Reshaping a nanobody against Rhizobium acylphosphatase

The surface covered by this nanobody was a helix and a neighboring strand on acylphosphatase from Rhizobium, a patch where several acidic side chains lay among hydrophobic ones. Everything said here about structures and binding came from computational prediction, not measurement.

The target sequence: MGPVTSHLQERMTIIGDLRAASFIPWIRRHAAKLGLSHSISHASSMRIELELSGPEELIDMMEVGCSLGPIDVWVESIERTVMIGETA

The starting nanobody: QVQLVESGGGLVQPGGSLRLSCAASGSTFSINFMGWYRQAPGKQRELVAHITSRGATIYADSVKGRFTISRDNAKNTVYLQMNSLKPEDTAVYYCNEQPRYYEGGTYIYIPKYGSWGQGTQVTVSS

Here is the predicted structure of the unmutated complex.
Amino acid sequence: MGPVTSHLQERMTIIGDLRAASFIPWIRRHAAKLGLSHSISHASSMRIELELSGPEELIDMMEVGCSLGPIDVWVESIERTVMIGETA
Amino acid sequence: QVQLVESGGGLVQPGGSLRLSCAASGSTFSINFMGWYRQAPGKQRELVAHITSRGATIYADSVKGRFTISRDNAKNTVYLQMNSLKPEDTAVYYCNEQPRYYEGGTYIYIPKYGSWGQGTQVTVSS
């Protein structure tokens, strides 16, 4: 198998009071607008785990957007971790 | 312990230009995200522009094409070049620093620990 040269994926974990109904739809629209591949592997009132693939500059912009998000959410922290490996 | 000092505000005629500066001290500036926000009387504070540590930029729709955010890591300074100014741009402009730290392969941002300057007034009036 040749070298793996795929995009590095990042997991973005958003923690806070995330109960606003518009937040998940906003996340999906913003990621799509930026051209990022995305999936949401976990979503609750306090925690969202989002996998993003694409240029790191665009993932930076996604982070800024999430931290500013819809007016009715309260973000306590955002963590970003580079994911290495292949999803099935 | 981050201190943010804004400068460059003032009175200008419509169509004019101003350049805001924000000097940061006591921070690891090169890895932080920096931004400009504004608040007009009777309105909520709103995003104007952000710039990330990698130089990616985000602008409010109302300022795209007229304003440019930039940073100089050697001087720990972020700038907002404002061109084609309009009366609706009148506001107090605030510098914002969003600290990041890196540990064990993870970047962490905690909005509560962000810093704000005291603001600089921009007035666009004929």

Residues were numbered sequentially along each chain, not by an antibody scheme. At the start, the binder's CDR1 and CDR2 loops lay against the target helix around D60 and V64, while CDR3 ran along the target strand around I78 and R80. Each candidate was made from the best design so far, the baseline, and compared with it.

1. The first substitution was F to W at position 33 in CDR1, where the phenylalanine rested against the target's D60, E63 and V64. It was predicted to diminish binding, and F33 stayed. The candidate could not be placed reliably on the target, so crowding by the larger ring was only a possible explanation.

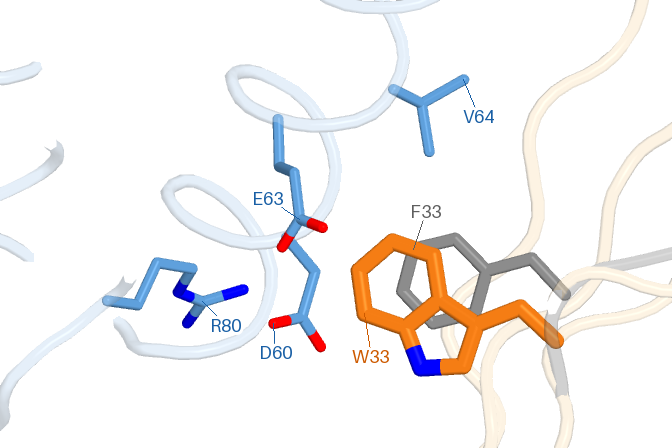
F to W at position 33 beside target D60, E63, V64 and R80, with the old side chain gray, the new one orange and target residues blue. Each close-up shows one of several predicted models, with close polar atoms joined by dashes; a bond that most other predictions lack is treated as absent in the text.

2. Next came H to I at position 50 in CDR2, where the histidine touched target V64. This was computed to be favorable and became the baseline. I50 touched the same valine, while binder P111 lost contact with target V75. A purely hydrocarbon side chain probably suited V64 better than a polar ring did.

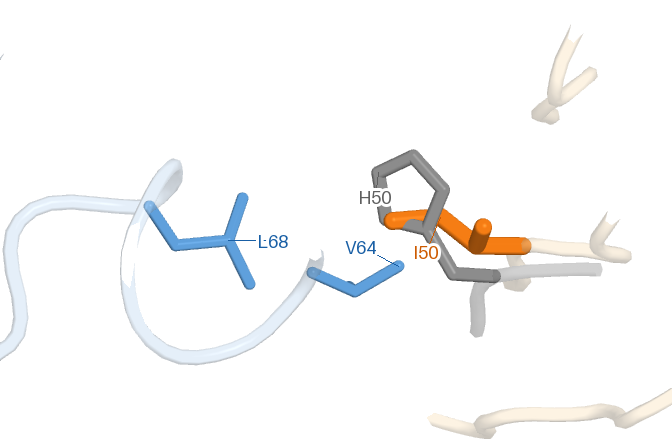
H to I at position 50, with target V64 and L68.

3. In CDR3, I to S at position 110 replaced a residue that only grazed target E76 and S77. The substitution was predicted to diminish binding greatly and was dropped. Serine gained a hydrogen bond to the backbone of E76, so the contacts did not explain the loss. Perhaps a larger side chain helped hold this stretch of loop in shape.

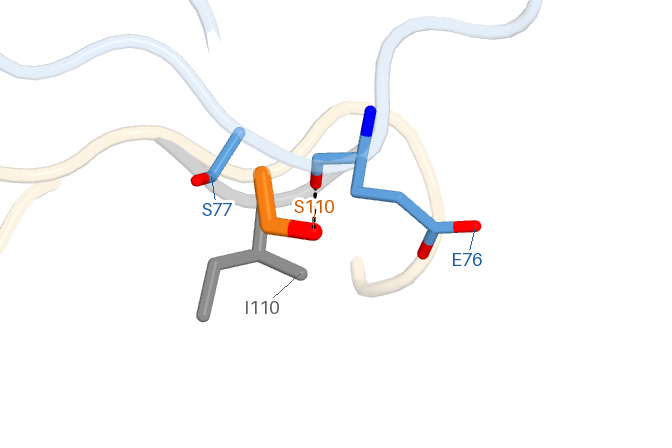
I to S at position 110, with target E76 and S77.

4. R to Q at position 100 changed a CDR3 arginine that formed a salt bridge with target E63. It was computed to be strongly unfavorable, and R100 remained. No trustworthy binding geometry emerged. Glutamine is shorter and neutral, so losing the charge pair was a plausible cause.

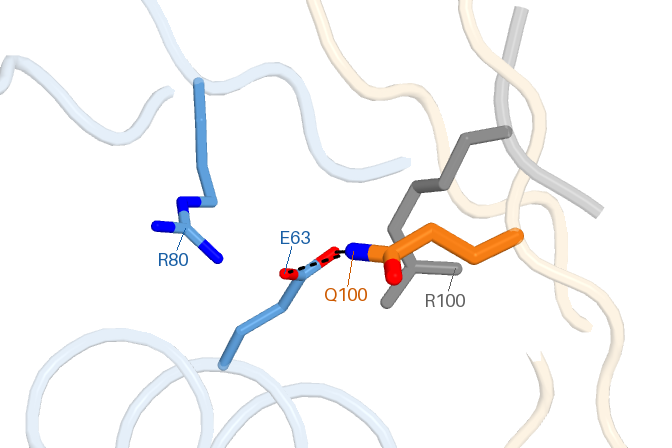
R to Q at position 100, with target E63 and R80.

5. I to V at position 58 trimmed a CDR2 side chain lying against target M61 and V64. Predicted binding was essentially unchanged, and the baseline kept I58. Valine reached only V64, suggesting that this position's contact with M61 was dispensable.

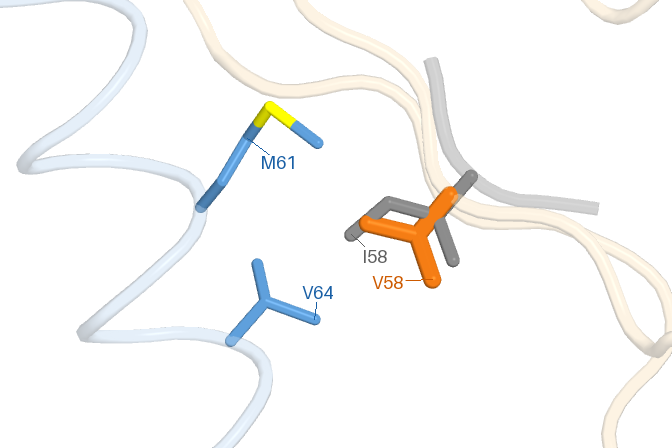
I to V at position 58, with target M61 and V64.

6. This candidate combined F to Y at position 33 with R to S at position 54. F33 touched target D60, E63 and V64. R54, in CDR2, lay against target E56, E57 and D60 and formed salt bridges with E56 and D60, but also sat near the target's positive R80. The pair was predicted to boost binding, and both were carried forward. Y33 kept the ring contacts and added hydrogen bonds to D60, E63 and R80. S54 touched E56 and made side-chain and backbone hydrogen bonds with D60. The new hydrogen bonds and relief of charge repulsion may have outweighed the lost salt bridges, but neither substitution could be credited alone.

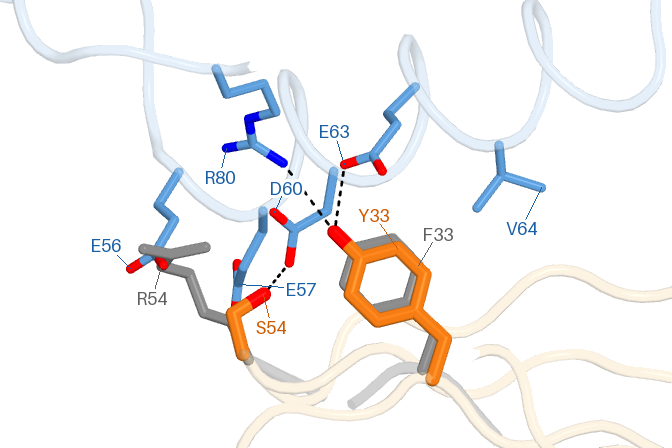
F to Y at position 33 and R to S at position 54, with target E56, E57, D60, E63, V64 and R80.

7. A to V at position 56 enlarged a CDR2 residue nestled against target E57 and M61. It was computed to be highly unfavorable and was set aside. Valine touched the same partners, but binder S54 lost target E56 and binder I50 picked up target L68. The branched side chain may have shifted how the loop sat on the helix.

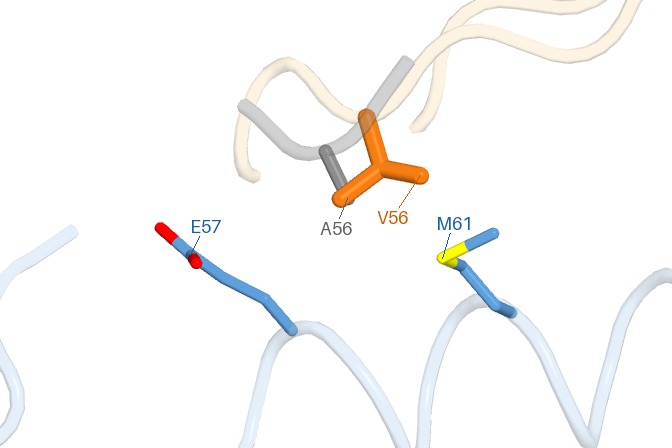
A to V at position 56, with target E57 and M61.

8. Y to T at position 107 altered a CDR3 residue whose backbone was hydrogen-bonded to that of target R80. The computed effect was neutral, and Y107 stayed. Threonine preserved the bond, so the aromatic ring appeared to contribute little.

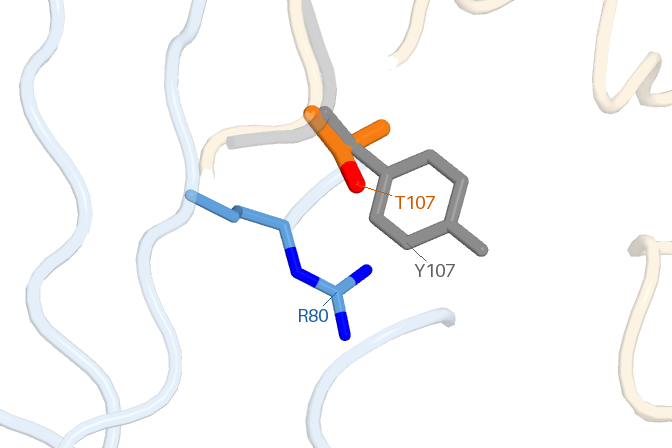
Y to T at position 107, with target R80.

9. Y to L at position 33 came together with A to R at position 56. Y33 had hydrogen bonds to target D60, E63 and R80 and rested on the helix, including V64, while A56 touched target E57 and M61. The combination was predicted to diminish binding sharply, and neither was kept. The modelled arrangement was too uncertain to interpret. Leucine lacks tyrosine's hydroxyl, and arginine may have been too bulky where even valine had fared poorly, but the two effects could not be separated.

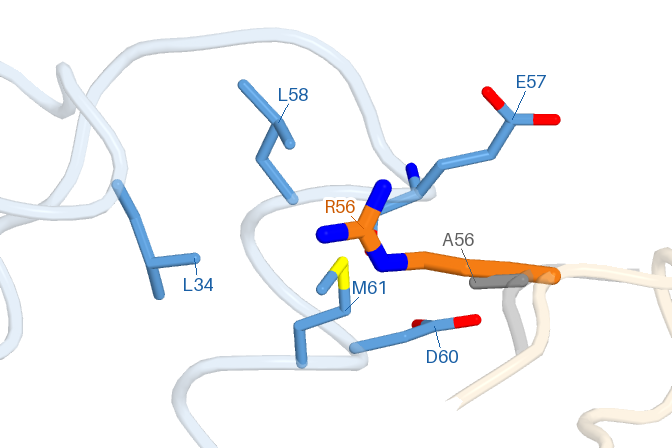
A to R at position 56, laid onto the baseline's pose, with target L34, E57, L58, D60 and M61.

10. S to T at position 54 added a methyl group to the serine that touched target E56 and hydrogen-bonded to D60. Predicted binding stayed about level, so S54 remained. Threonine touched both residues and kept a hydrogen bond to D60, though not the backbone one. Either small hydroxyl side chain seemed adequate.

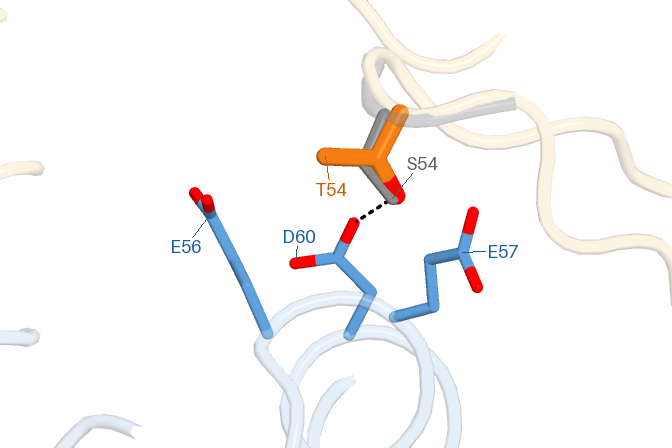
S to T at position 54, with target E56, E57 and D60.

11. Y to D at position 107 returned to the residue paired, backbone to backbone, with target R80. This was computed to be very unfavorable and was discarded. The backbone bond survived, so the contacts offered no direct explanation. Since threonine had been tolerated, the likelier problems were aspartate's charge on a largely acidic surface or its poor fit to strand geometry.

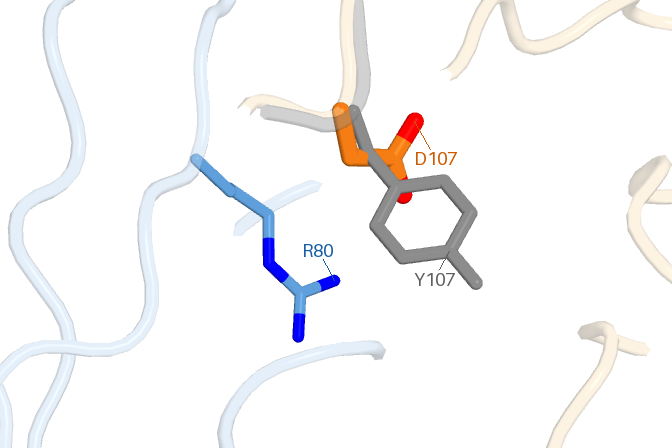
Y to D at position 107, with target R80.

12. P to H at position 111 replaced a CDR3 proline that, in this baseline, touched target V75. It was predicted to diminish binding, and proline stayed. Histidine lay against target W74 and E76 and formed a backbone hydrogen bond with E76, while binder Y109 gained contact with target S77. These additions did not account for the result; proline's rigidity may have been worth more.

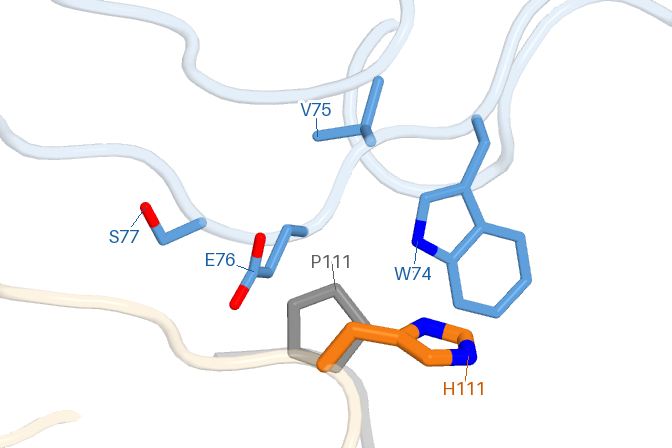
P to H at position 111, with target W74, V75, E76 and S77.

13. I to G at position 58 was paired with P to T at position 111. The isoleucine had covered target M61 and V64, and the proline target V75. Together the substitutions were computed to be strongly unfavorable, and the baseline stood. No dependable placement was obtained. Removing a hydrophobic side chain, loosening either loop, or both could have been responsible.

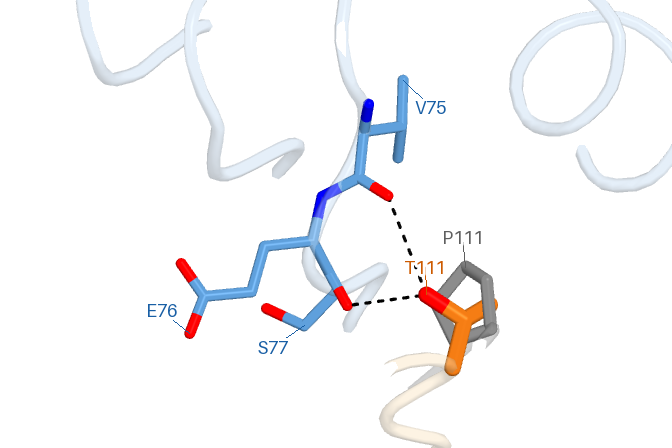
P to T at position 111, with target V75, E76 and S77.

14. Y to D at position 109 changed a CDR3 residue that leaned on target S67 and shared a backbone hydrogen bond with target I78. The substitution was predicted to diminish binding and was not retained. The backbone bond held, and binder P111 and K112 gained contacts with target S67 and W74, respectively. However, D109 sat close to target E63, and the two negative charges probably repelled each other.

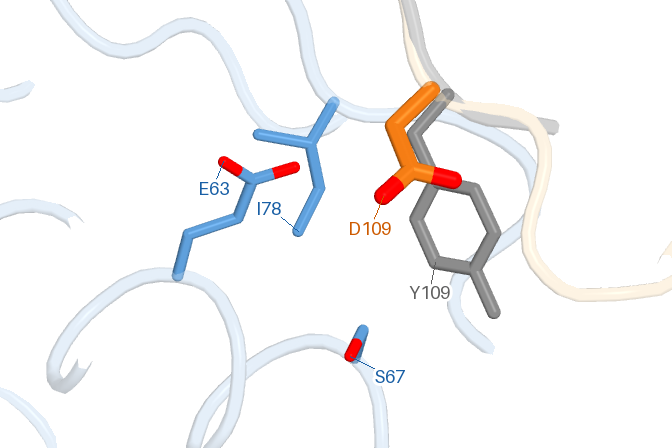
Y to D at position 109, with target E63, S67 and I78.

15. I to R at position 110 revisited the isoleucine that skimmed target E76 and S77. It was computed to be favorable and entered the baseline. Arginine formed a salt bridge with E76 and rested on S77. Elsewhere, binder Y109, P111 and K112 gained contacts with target E63, S67 and W74, respectively, while binder Y33 stopped packing against target D60. Unlike serine, arginine offered both length and a complementary charge, which likely explained the gain.

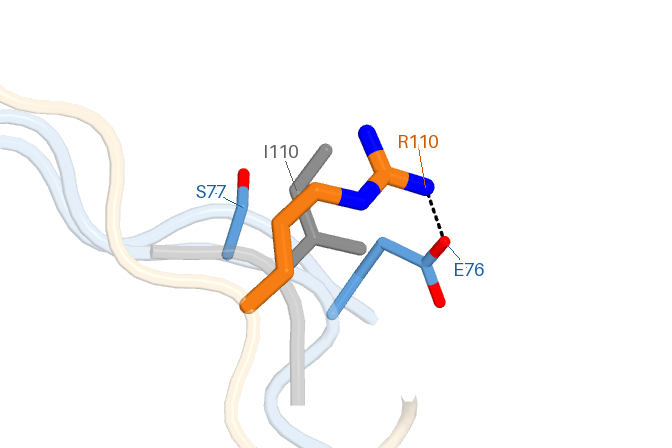
I to R at position 110, with target E76 and S77.

16. Y to N at position 109 replaced a tyrosine that now touched target E63, S67 and I78 and retained its backbone bond to I78. This was predicted to boost binding and was kept. Asparagine preserved that bond and added a hydrogen bond to E63. Binder Y33 settled against target D60 again, binder Q98 hydrogen-bonded to S67, and binder R100 regained its salt bridge with E63. Asparagine is about the size of aspartate, so their opposite outcomes suggested that E63 favored a neutral hydrogen-bond donor over another acid.

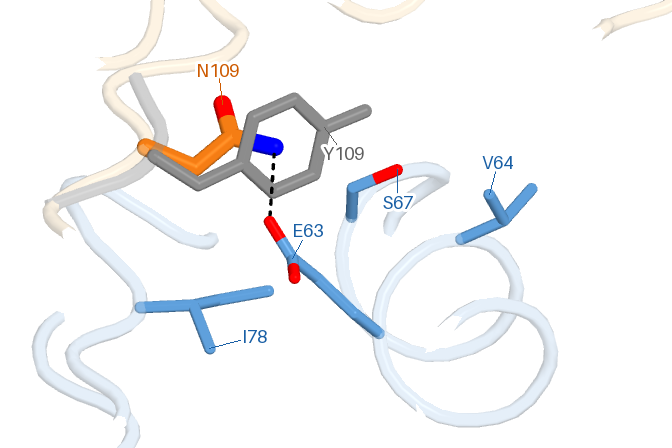
Y to N at position 109, with target E63, V64, S67 and I78.

That last candidate was the best overall, carrying Y33, I50, S54, N109 and R110. Together these substitutions were predicted to boost binding greatly over the start, and the interface was modelled with confidence.

The final nanobody: QVQLVESGGGLVQPGGSLRLSCAASGSTFSINYMGWYRQAPGKQRELVAIITSSGATIYADSVKGRFTISRDNAKNTVYLQMNSLKPEDTAVYYCNEQPRYYEGGTYINRPKYGSWGQGTQVTVSS

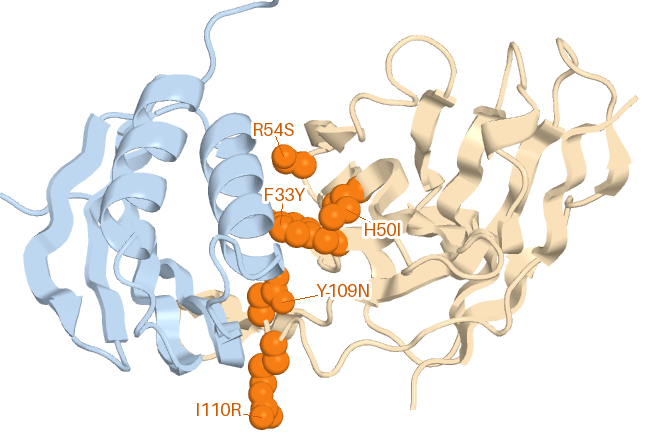
The whole final complex, with the target pale blue, the binder pale orange and the side chains that differ from the start as orange spheres.

What, then, did this target want from a binder? Along its helix, the predictions favored hydrophobic side chains at binder positions 50 and 58 against target V64, and a small alanine at position 56. The target's D60 and E63 were best met by the binder's hydroxyl-bearing Y33, T52 and S54 or T54, its neutral N109 and its positive R100. Along the strand, the predictions favored backbone pairing through binder positions 107 and 109, arginine at 110 facing target E76, and proline at 111. They argued against tryptophan at binder position 33, extra bulk at 56, loss of the charge at 100, serine at 110, and aspartate at 107 or 109 on this already acidic surface.